Biochemist: The target is an AsnC family transcriptional regulator from Lentibacter, possibly just one domain of it.

Target sequence: MSDCVFVQLRCKPGTTYKVAEALLLKELHSELYSTSGEWDLLLKVYVPKGEDVGKFVNERLLDVVGIERSLTTLTFKAF

Starting nanobody sequence: DVQLQASGGGSVQAGGSLRLSCVASQNISINTTMGWYRQVPGSQRERVALIHSDYIDYAGSVEGRFTISRDNAKNSIYLQMNNLKPEDSAVYYCRARSSSVYWGQGTQVTVSS

Predicted structure:
Amino acid sequence: MSDCVFVQLRCKPGTTYKVAEALLLKELHSELYSTSGEWDLLLKVYVPKGEDVGKFVNERLLDVVGIERSLTTLTFKAF
Amino acid sequence: DVQLQASGGGSVQAGGSLRLSCVASQNISINTTMGWYRQVPGSQRERVALIHSDYIDYAGSVEGRFTISRDNAKNSIYLQMNNLKPEDSAVYYCRARSSSVYWGQGTQVTVSS
């Protein structure tokens, strides 16, 4: 069973579309949204069972130009 | 759990066109990555086209000739293949990525010189 986590990204000004396009090829997210407020993008991510969450996410963000910050939020129970 | 049904393959002369369809068994969010892959016997499946909301990516070998589209009302994606070449001959598979990766059955495309 895959673990569901959420990743929020803050992008350098003017780069959000380029970041979103680059993420398409990384096989990271199942869903991707642009958001208002402090963060620019919200990713819904299913991490394959047995994978290290931090490694799985970070490996796929490493070479994406335009990301200033990321925040990974673990989840415990879906209601 | 998504079931994908691909169709529209066939035989065509070089320079011709075909349109592939892939229908999902249930509503798929527009914000789900779907796409087309193809495989020649003895090789790995290769990406042909991906679509996620407004974002589209094509393999370089098909860019300008193939067009992927999505019709949410019909739970379908399509691949319009124009100016087909013999090297486009392959089994074409549709794919959806959500909580897991789901593959459709392949549809054969054969392009003769």
């Amino acid at each position: 069973m895959s673990d569901c986590v959420f990743v929020q990204l803050r992008c350098k000004p003017g780069t959000t579309y380029k970041v979103a396009e680059a993420l398409l090829l990384k096989e990271l997210h199942s869903e991707l949204y642009s958001t208002s407020g402090e963060w620019d993008l919200l990713l819904k991510v299913y991490v394959p069972k047995g994978e290290d969450v931090g490694k799985f996410v970070n490996e796929r963000l490493l070479d994406v130009v335009g990301i200033e910050r990321s925040l990974t939020t673990l989840t415990f129970k879906a209601f | 759990d998504v079931q994908l049904q691909a169709s529209g393959g066939g035989s065509v002369q070089a320079g011709g066109s075909l349109r592939l369809s892939c229908v999902a068994s249930q509503n798929i969010s527009i914000n789900t990555t779907m796409g087309w892959y193809r495989q020649v016997p003895g090789s790995q499946r290769e990406r042909v086209a991906l679509i996620h909301s407004d974002y589209i990516d094509y393999a370089g070998s098909v860019e300008g000739r193939f067009t992927i589209s999505r019709d949410n009302a019909k739970n379908s994606i399509y691949l319009q293949m124009n100016n087909l070449k013999p090297e486009d001959s392959a089994v074409y598979y549709c794919r959806a990525r959500s909580s897991s990766v789901y593959w459709g059955q392949g549809t054969q495309v054969t392009v003769s010189s």

Structural biologist: Every structure and outcome here is computed, and nothing rests on measured binding.

Biochemist: The first variant makes R95->Y and S99->N in the nanobody's CDR3, numbering straight along the chain. What do those residues touch, and how does it fare?

Structural biologist: The starting design has no reliable placement on the target, so I can't assign them partners. The predicted effect is negative. The variant doesn't settle into a position either, leaving no contacts to explain why, and we keep the starting design.

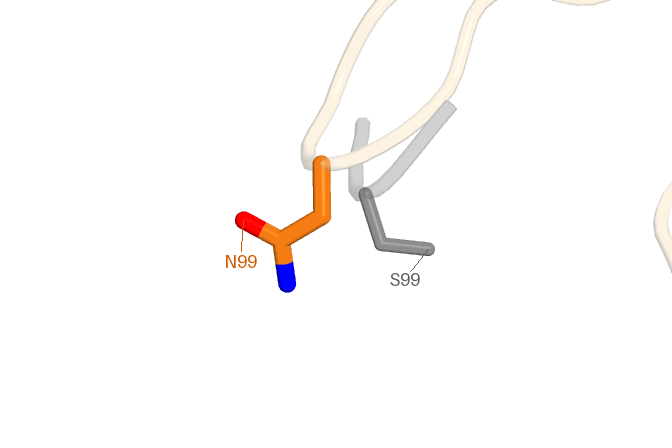
S99->N with the old binder overlaid on the new pose and no target residue near enough to draw; close-ups show old side chains in gray, new ones in orange and target residues in blue. These views use one predicted model apiece and draw its polar contacts as dashes; only those that persist from model to model count as bonds in the text.

Biochemist: What about L50->I and H52->N in CDR2, where the old residues also lack known partners?

Structural biologist: The predicted effect is neutral, so neither is kept. There is a pose to inspect, though: I50 rests against the target's L24, and N52 grazes its L24, H29 and S30. Isoleucine preserves leucine's size and hydrophobicity, which may limit its impact.

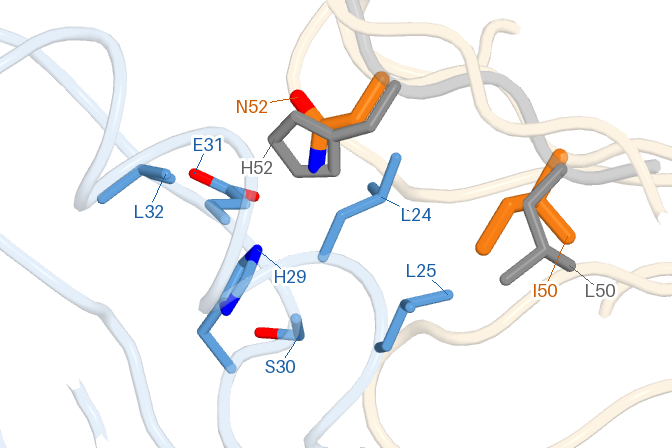
H52->N and L50->I with target residues L24, L25 and H29 to L32.

Biochemist: Suppose we change all three loops, with T32->I in CDR1, Y55->S in CDR2 and S98->T in CDR3, none of which has an established contact.

Structural biologist: That has a negative predicted effect. The nanobody's placement remains uncertain, so I can't trace the loss to any one change. The starting design stays.

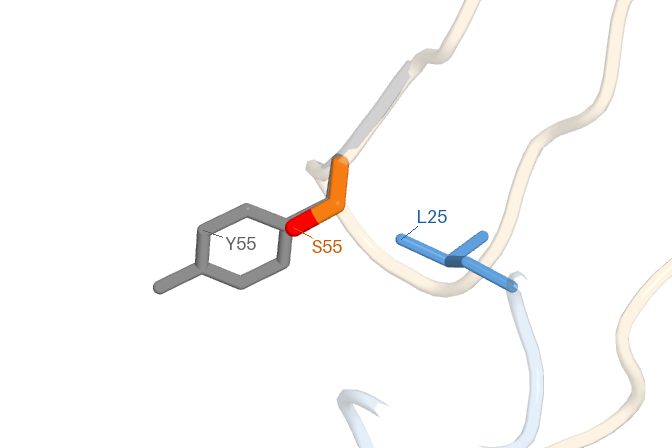
Y55->S near the target's L25, with the old binder overlaid on the new pose.

Biochemist: And D57->G in CDR2 with S99->T in CDR3, again from a design without a defined interface?

Structural biologist: The predicted effect is negative, and both are dropped. Glycine removes a charge and loosens the backbone, while threonine adds a branch, but without a trustworthy pose I can't say which matters.

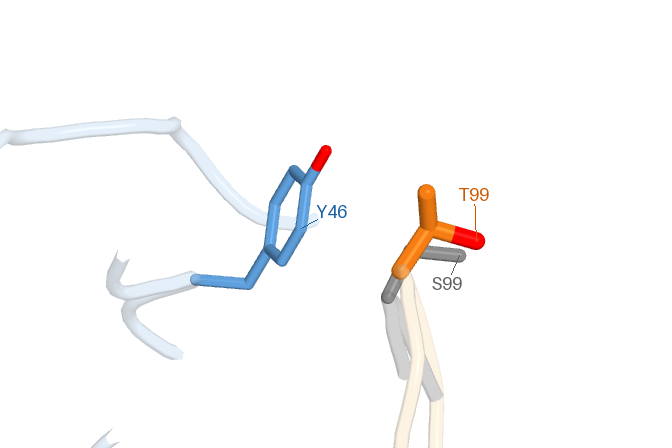
S99->T beside the target's Y46.

Biochemist: How about D54->E in CDR2 with S99->A? Their starting partners are unknown too.

Structural biologist: Here the predicted effect is positive, making this the best design so far. A99 lies against the target's Y46, while E54 makes no consistent contact. A small nonpolar side chain may suit that aromatic ring better than serine, asparagine or threonine, although each change at 99 comes with another, so alanine can't take sole credit.

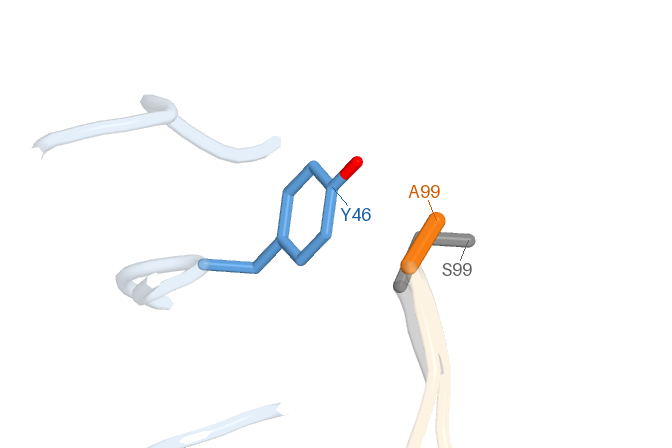
S99->A beside the target's Y46.

Biochemist: From there, take N31->G in CDR1, H52->N and S98->G. The nanobody's N31 sits against the target's E31 and Y33 and hydrogen-bonds to the L32 backbone. H52 also contacts E31, and S98 just brushes S30 and Y46.

Structural biologist: The predicted effect is negative, and the pose becomes unreliable, so the variant is set aside. Removing side-chain contacts while introducing two flexible glycines may leave too little to hold the loops in place.

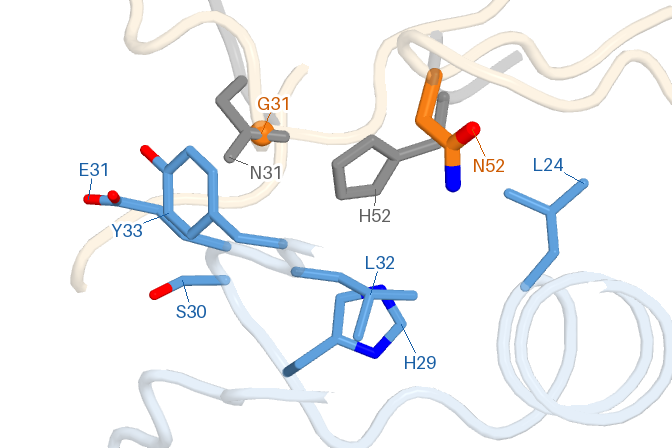
N31->G and H52->N with target residues L24 and H29 to Y33.

Biochemist: What happens with H52->Y and R95->N? H52 leans on the target's E31, and R95 forms a salt bridge with its E27.

Structural biologist: A large negative effect is predicted, with no dependable pose left. Asparagine can't supply the positive charge that pairs with E27, and tyrosine may crowd the space at 52. Either could be responsible, and neither is retained.

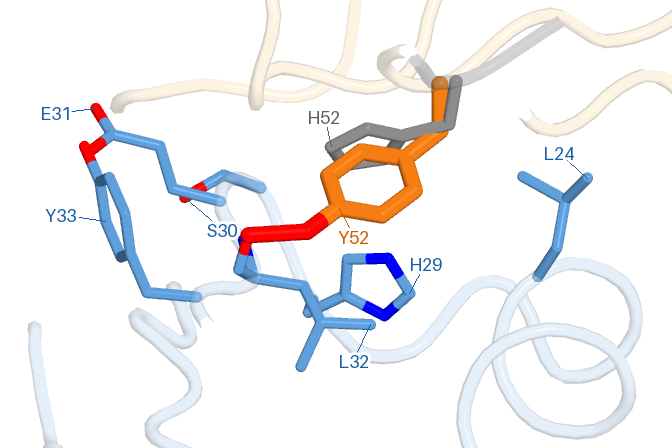
H52->Y with target residues L24 and H29 to Y33.

Biochemist: Now combine N31->G and H52->N with Y55->V. N31 and H52 meet the target's strand around E31, while Y55 lies on its helix at Y17, A20 and E21.

Structural biologist: The predicted effect is strongly positive, and this becomes the best design so far. V55 keeps those helix contacts and adds L24, which N52 now touches too. G31 makes a backbone-to-backbone hydrogen bond with L32. The nanobody's unchanged S29 also gains contact with the target's E31 and hydrogen bonds to E31 and Y33.

Biochemist: Why would two changes from an unfavorable variant work here?

Structural biologist: They now come with V55, and S98 is left alone. Compact valine may fit the helix more closely than tyrosine, letting the smaller residues at 31 and 52 settle in. That is an inference about the combination.

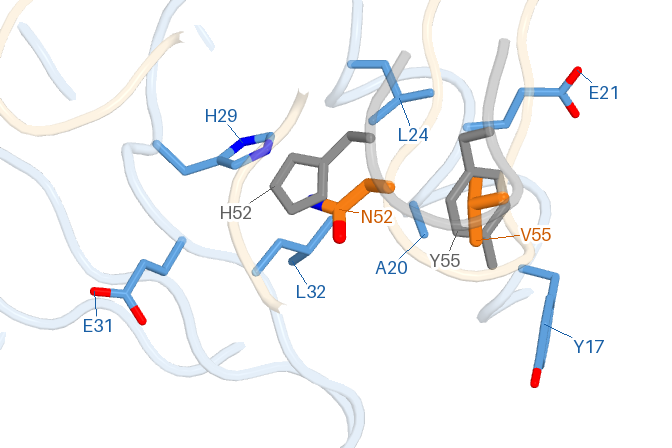
Y55->V and H52->N with target residues Y17, A20, E21, L24, H29, E31 and L32.

Biochemist: Consider S29->W in CDR1 and D57->W in CDR2. S29 has those hydrogen bonds to E31 and Y33, whereas D57 only skims the target's L24 and L25.

Structural biologist: The predicted effect is negative by a wide margin, so both are discarded. W57 does pack against L25, but W29 loses the hydrogen bonds and merely grazes Y33. Elsewhere, the nanobody's T33 and R47 gain hydrogen bonds to the target backbone, while T32 loses its bond to S30, E54 leaves Y17, and R97 stops packing against E27. The two large rings seem to shift the interface, costing more than they add.

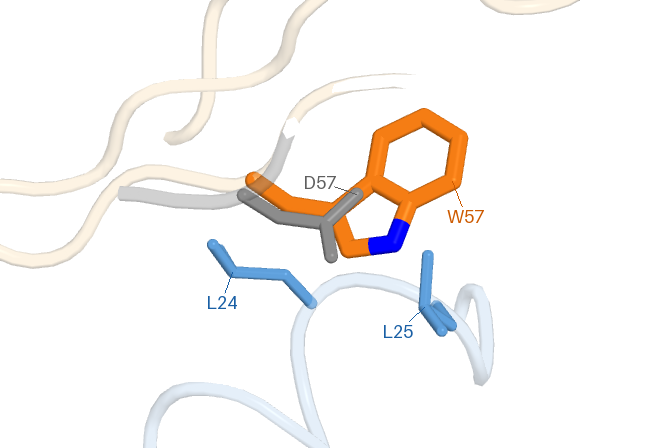
D57->W with the target's L24 and L25.

Biochemist: What of N52->Q with S98->G? N52 rests on the target's L24, and S98 is in faint contact with S30 and Y46.

Structural biologist: The pair has a strongly negative predicted effect and isn't kept. Q52 actually contacts more, touching L24 and L32 and hydrogen-bonding to H29, and G98 stays marginal. But the nanobody loses S29's packing on E31, T32's bond to the S30 backbone and E54's contact with Y17. Glutamine's extra methylene may push its neighbors off their partners.

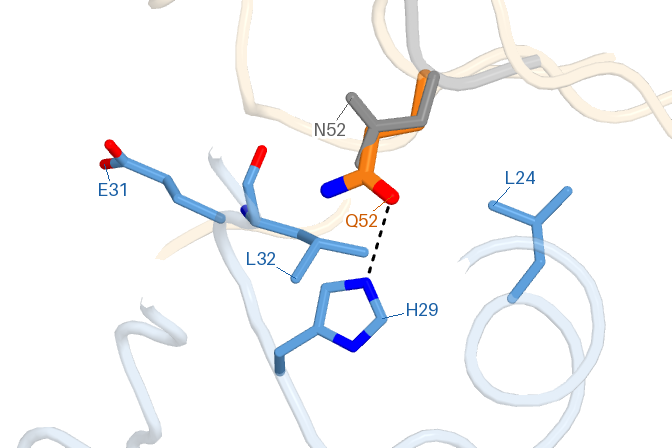
N52->Q with target residues L24, H29, E31 and L32.

Biochemist: And T32->R in CDR1 with S98->G? T32 hydrogen-bonds to the backbone of the target's S30, and S98 has that same light touch on S30 and Y46.

Structural biologist: This comes out with a positive predicted effect and is now the best design so far. R32 lies against the target's E31, where a positive charge is plausibly welcome, though no salt bridge is modelled. G98 remains peripheral. The nanobody's T33 gains a backbone-to-backbone bond with S30, and R97 gains contact with S30 and a bond to the L24 backbone. In exchange, S29 stops packing on E31, N52 leaves L24, and R97 gives up its bond to the E27 backbone. Since S98->G also appears in two unfavorable variants, its value is unclear.

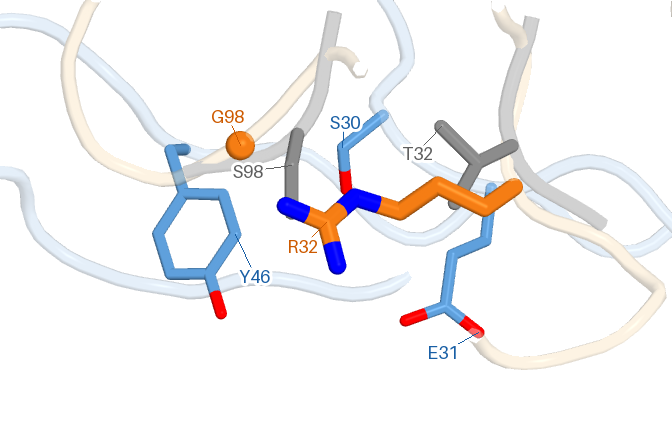
T32->R and S98->G with target residues S30, E31 and Y46.

Biochemist: What do S100->K and V101->A do in CDR3? Neither old residue consistently touches the target.

Structural biologist: Their predicted effect is positive, so both join the best design so far. K100 and A101 make no stable contact either, and the interface doesn't explain the gain. An influence on loop shape or overall charge is only a guess.

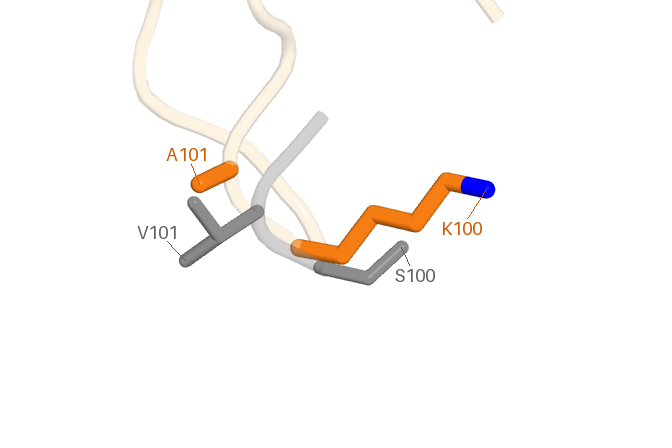
S100->K and V101->A, with no target residue near enough to draw.

Biochemist: Take T33->R in CDR1 and L50->P in CDR2. T33 hydrogen-bonds to the target's H29 and pairs backbones with S30, while L50 sits on L24.

Structural biologist: The predicted effect is large and negative, and the nanobody no longer has a clear placement. Arginine may be too long for threonine's spot. Proline removes a backbone NH and could distort the chain that presents residue 50 to L24. We keep neither.

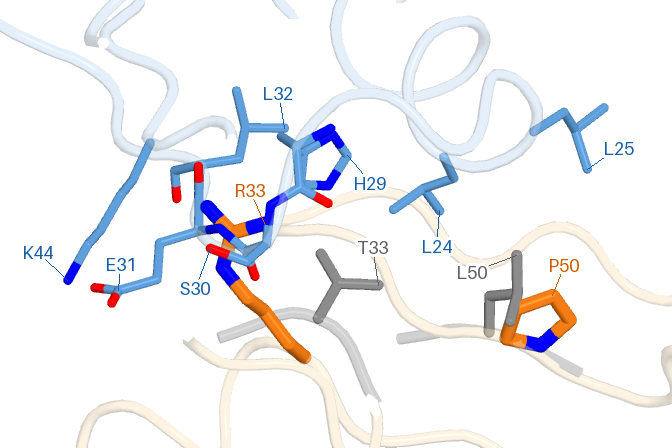
T33->R and L50->P, overlaid on the earlier design's pose, with target residues L24, L25, H29 to L32 and K44.

Biochemist: How do G31->V and G98->A compare? G31 bonds through its backbone to the target's L32, and G98 only brushes S30 and Y46.

Structural biologist: They give a strongly negative predicted effect, with no credible pose, so both glycines stay. Branched valine may obstruct the close backbone approach at 31. Earlier designs accommodate asparagine there and serine at 98, so I wouldn't call glycine essential at either position.

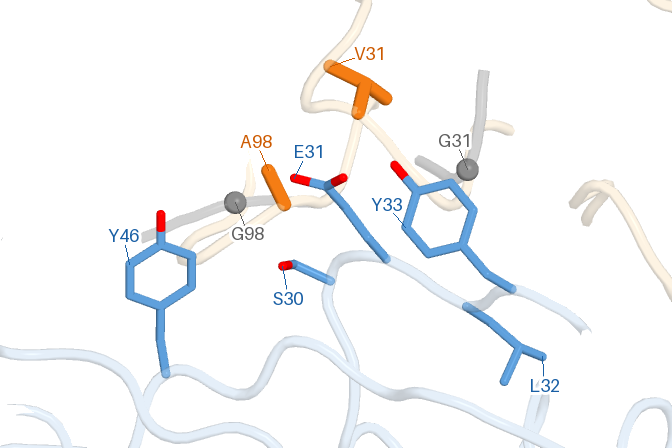
G31->V and G98->A, overlaid on the earlier design's pose, with target residues S30 to Y33 and Y46.

Biochemist: And G31->L with N52->W? In the best design so far, both old residues hydrogen-bond to the backbone of the target's L32.

Structural biologist: Again the predicted effect is heavily negative, the pose is undefined, and the variant is dropped. Hydrophobic bulk probably suits this polar strand edge poorly. That fits the variants carrying valine at 31 or tyrosine at 52, though none tests a position alone.

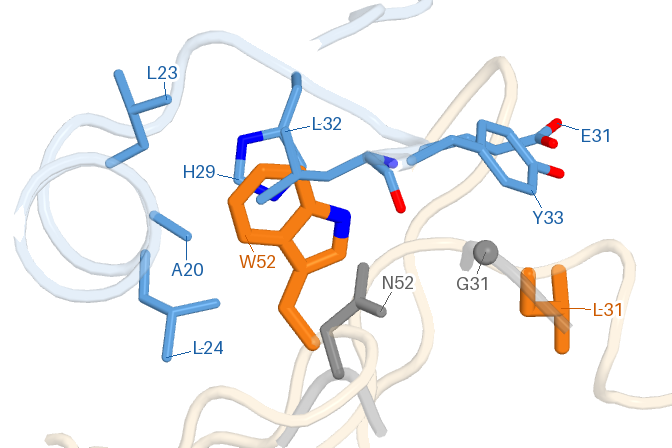
N52->W and G31->L, overlaid on the earlier design's pose, with target residues A20, L23, L24, H29 and E31 to Y33.

Biochemist: What about R32->L with R97->G in CDR3? R32 lies on the target's E31. R97 forms a salt bridge with E27, packs against E27 and S30, and hydrogen-bonds to the backbones of L24 and H29.

Structural biologist: The predicted effect is sharply negative, so both arginines remain. L32 in the nanobody only grazes the target's S30 and E31, and G97 just skims H29 and S30. The nanobody's Y37 gains a bond to E27, and N52 gains L24 contact and a bond to H29, but N52 loses the L32 backbone and A99 leaves Y46. Losing R97's network is a likely cause, though two positive charges go at once.

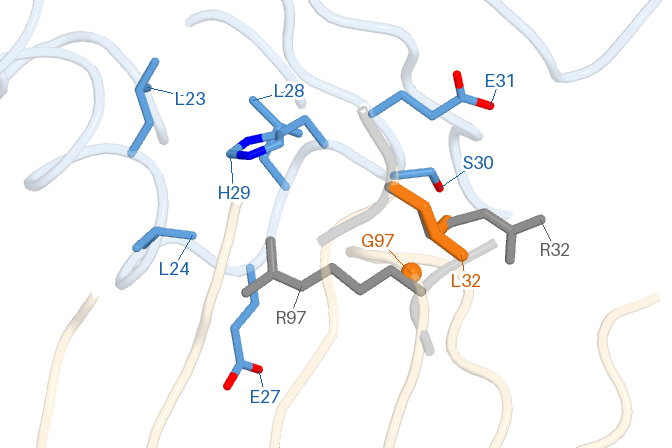
R97->G and R32->L with target residues L23, L24 and E27 to E31.

Biochemist: Then there is L50->I with I56->T in CDR2. L50 packs against the target's L24, which I56 touches only lightly.

Structural biologist: The predicted effect is essentially neutral, and the pair isn't adopted. I50 keeps the L24 contact, and T56 grazes E21 and L24. Leucine and isoleucine appear to do the same job at 50, and 56 may be too peripheral to matter much.

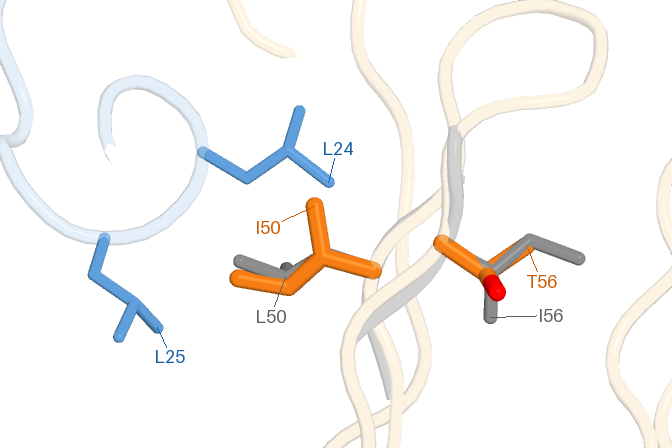
L50->I and I56->T with the target's L24 and L25.

Biochemist: Which design is best overall?

Structural biologist: The one completed by S100->K and V101->A, which also carries N31->G, T32->R, H52->N, D54->E, Y55->V, S98->G and S99->A. Its predicted effect relative to the start is strongly positive, and its interface is modelled with confidence.

Final nanobody sequence: DVQLQASGGGSVQAGGSLRLSCVASQNISIGRTMGWYRQVPGSQRERVALINSEVIDYAGSVEGRFTISRDNAKNSIYLQMNNLKPEDSAVYYCRARGAKAYWGQGTQVTVSS

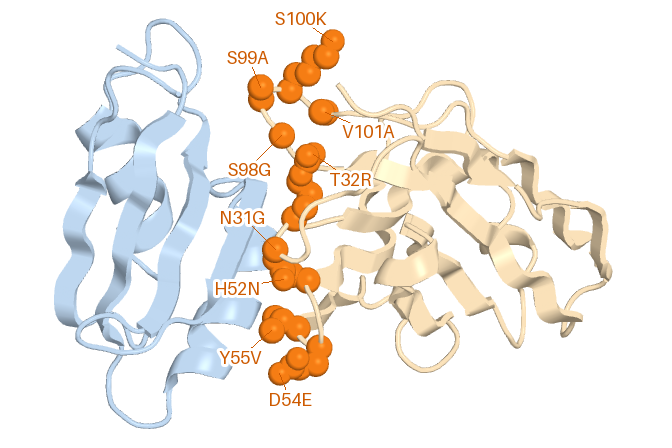
The whole final complex, with the target in pale blue, the nanobody in pale orange and side chains that differ from the start as orange spheres.

Biochemist: So what does this target want from a binder?

Structural biologist: Along the target's strand and the adjoining H29, the predictions favor small residues that make hydrogen bonds: the nanobody's S29 to E31, G31 and N52 to the L32 backbone, and T33 to H29 and the S30 backbone. R32 lies against E31, and little A99 meets Y46.

On the target's helix, they favor modest aliphatic side chains, with V55 against Y17, A20, E21 and L24, and leucine or isoleucine at 50 against L24. The nanobody's E54 adds contact with Y17, and its D57 and framework R47 touch L25. At the target's loop, they favor positive charge, with R95 and R97 both forming salt bridges to E27.

They argue against hydrophobic bulk at nanobody positions 29, 31 and 52, glutamine at 52, arginine at 33, proline at 50, and giving up the arginines at 32, 95 or 97. Since every variant combines changes, these preferences are inferences, but they point to a close fit along the strand with charge anchoring the loop beside it.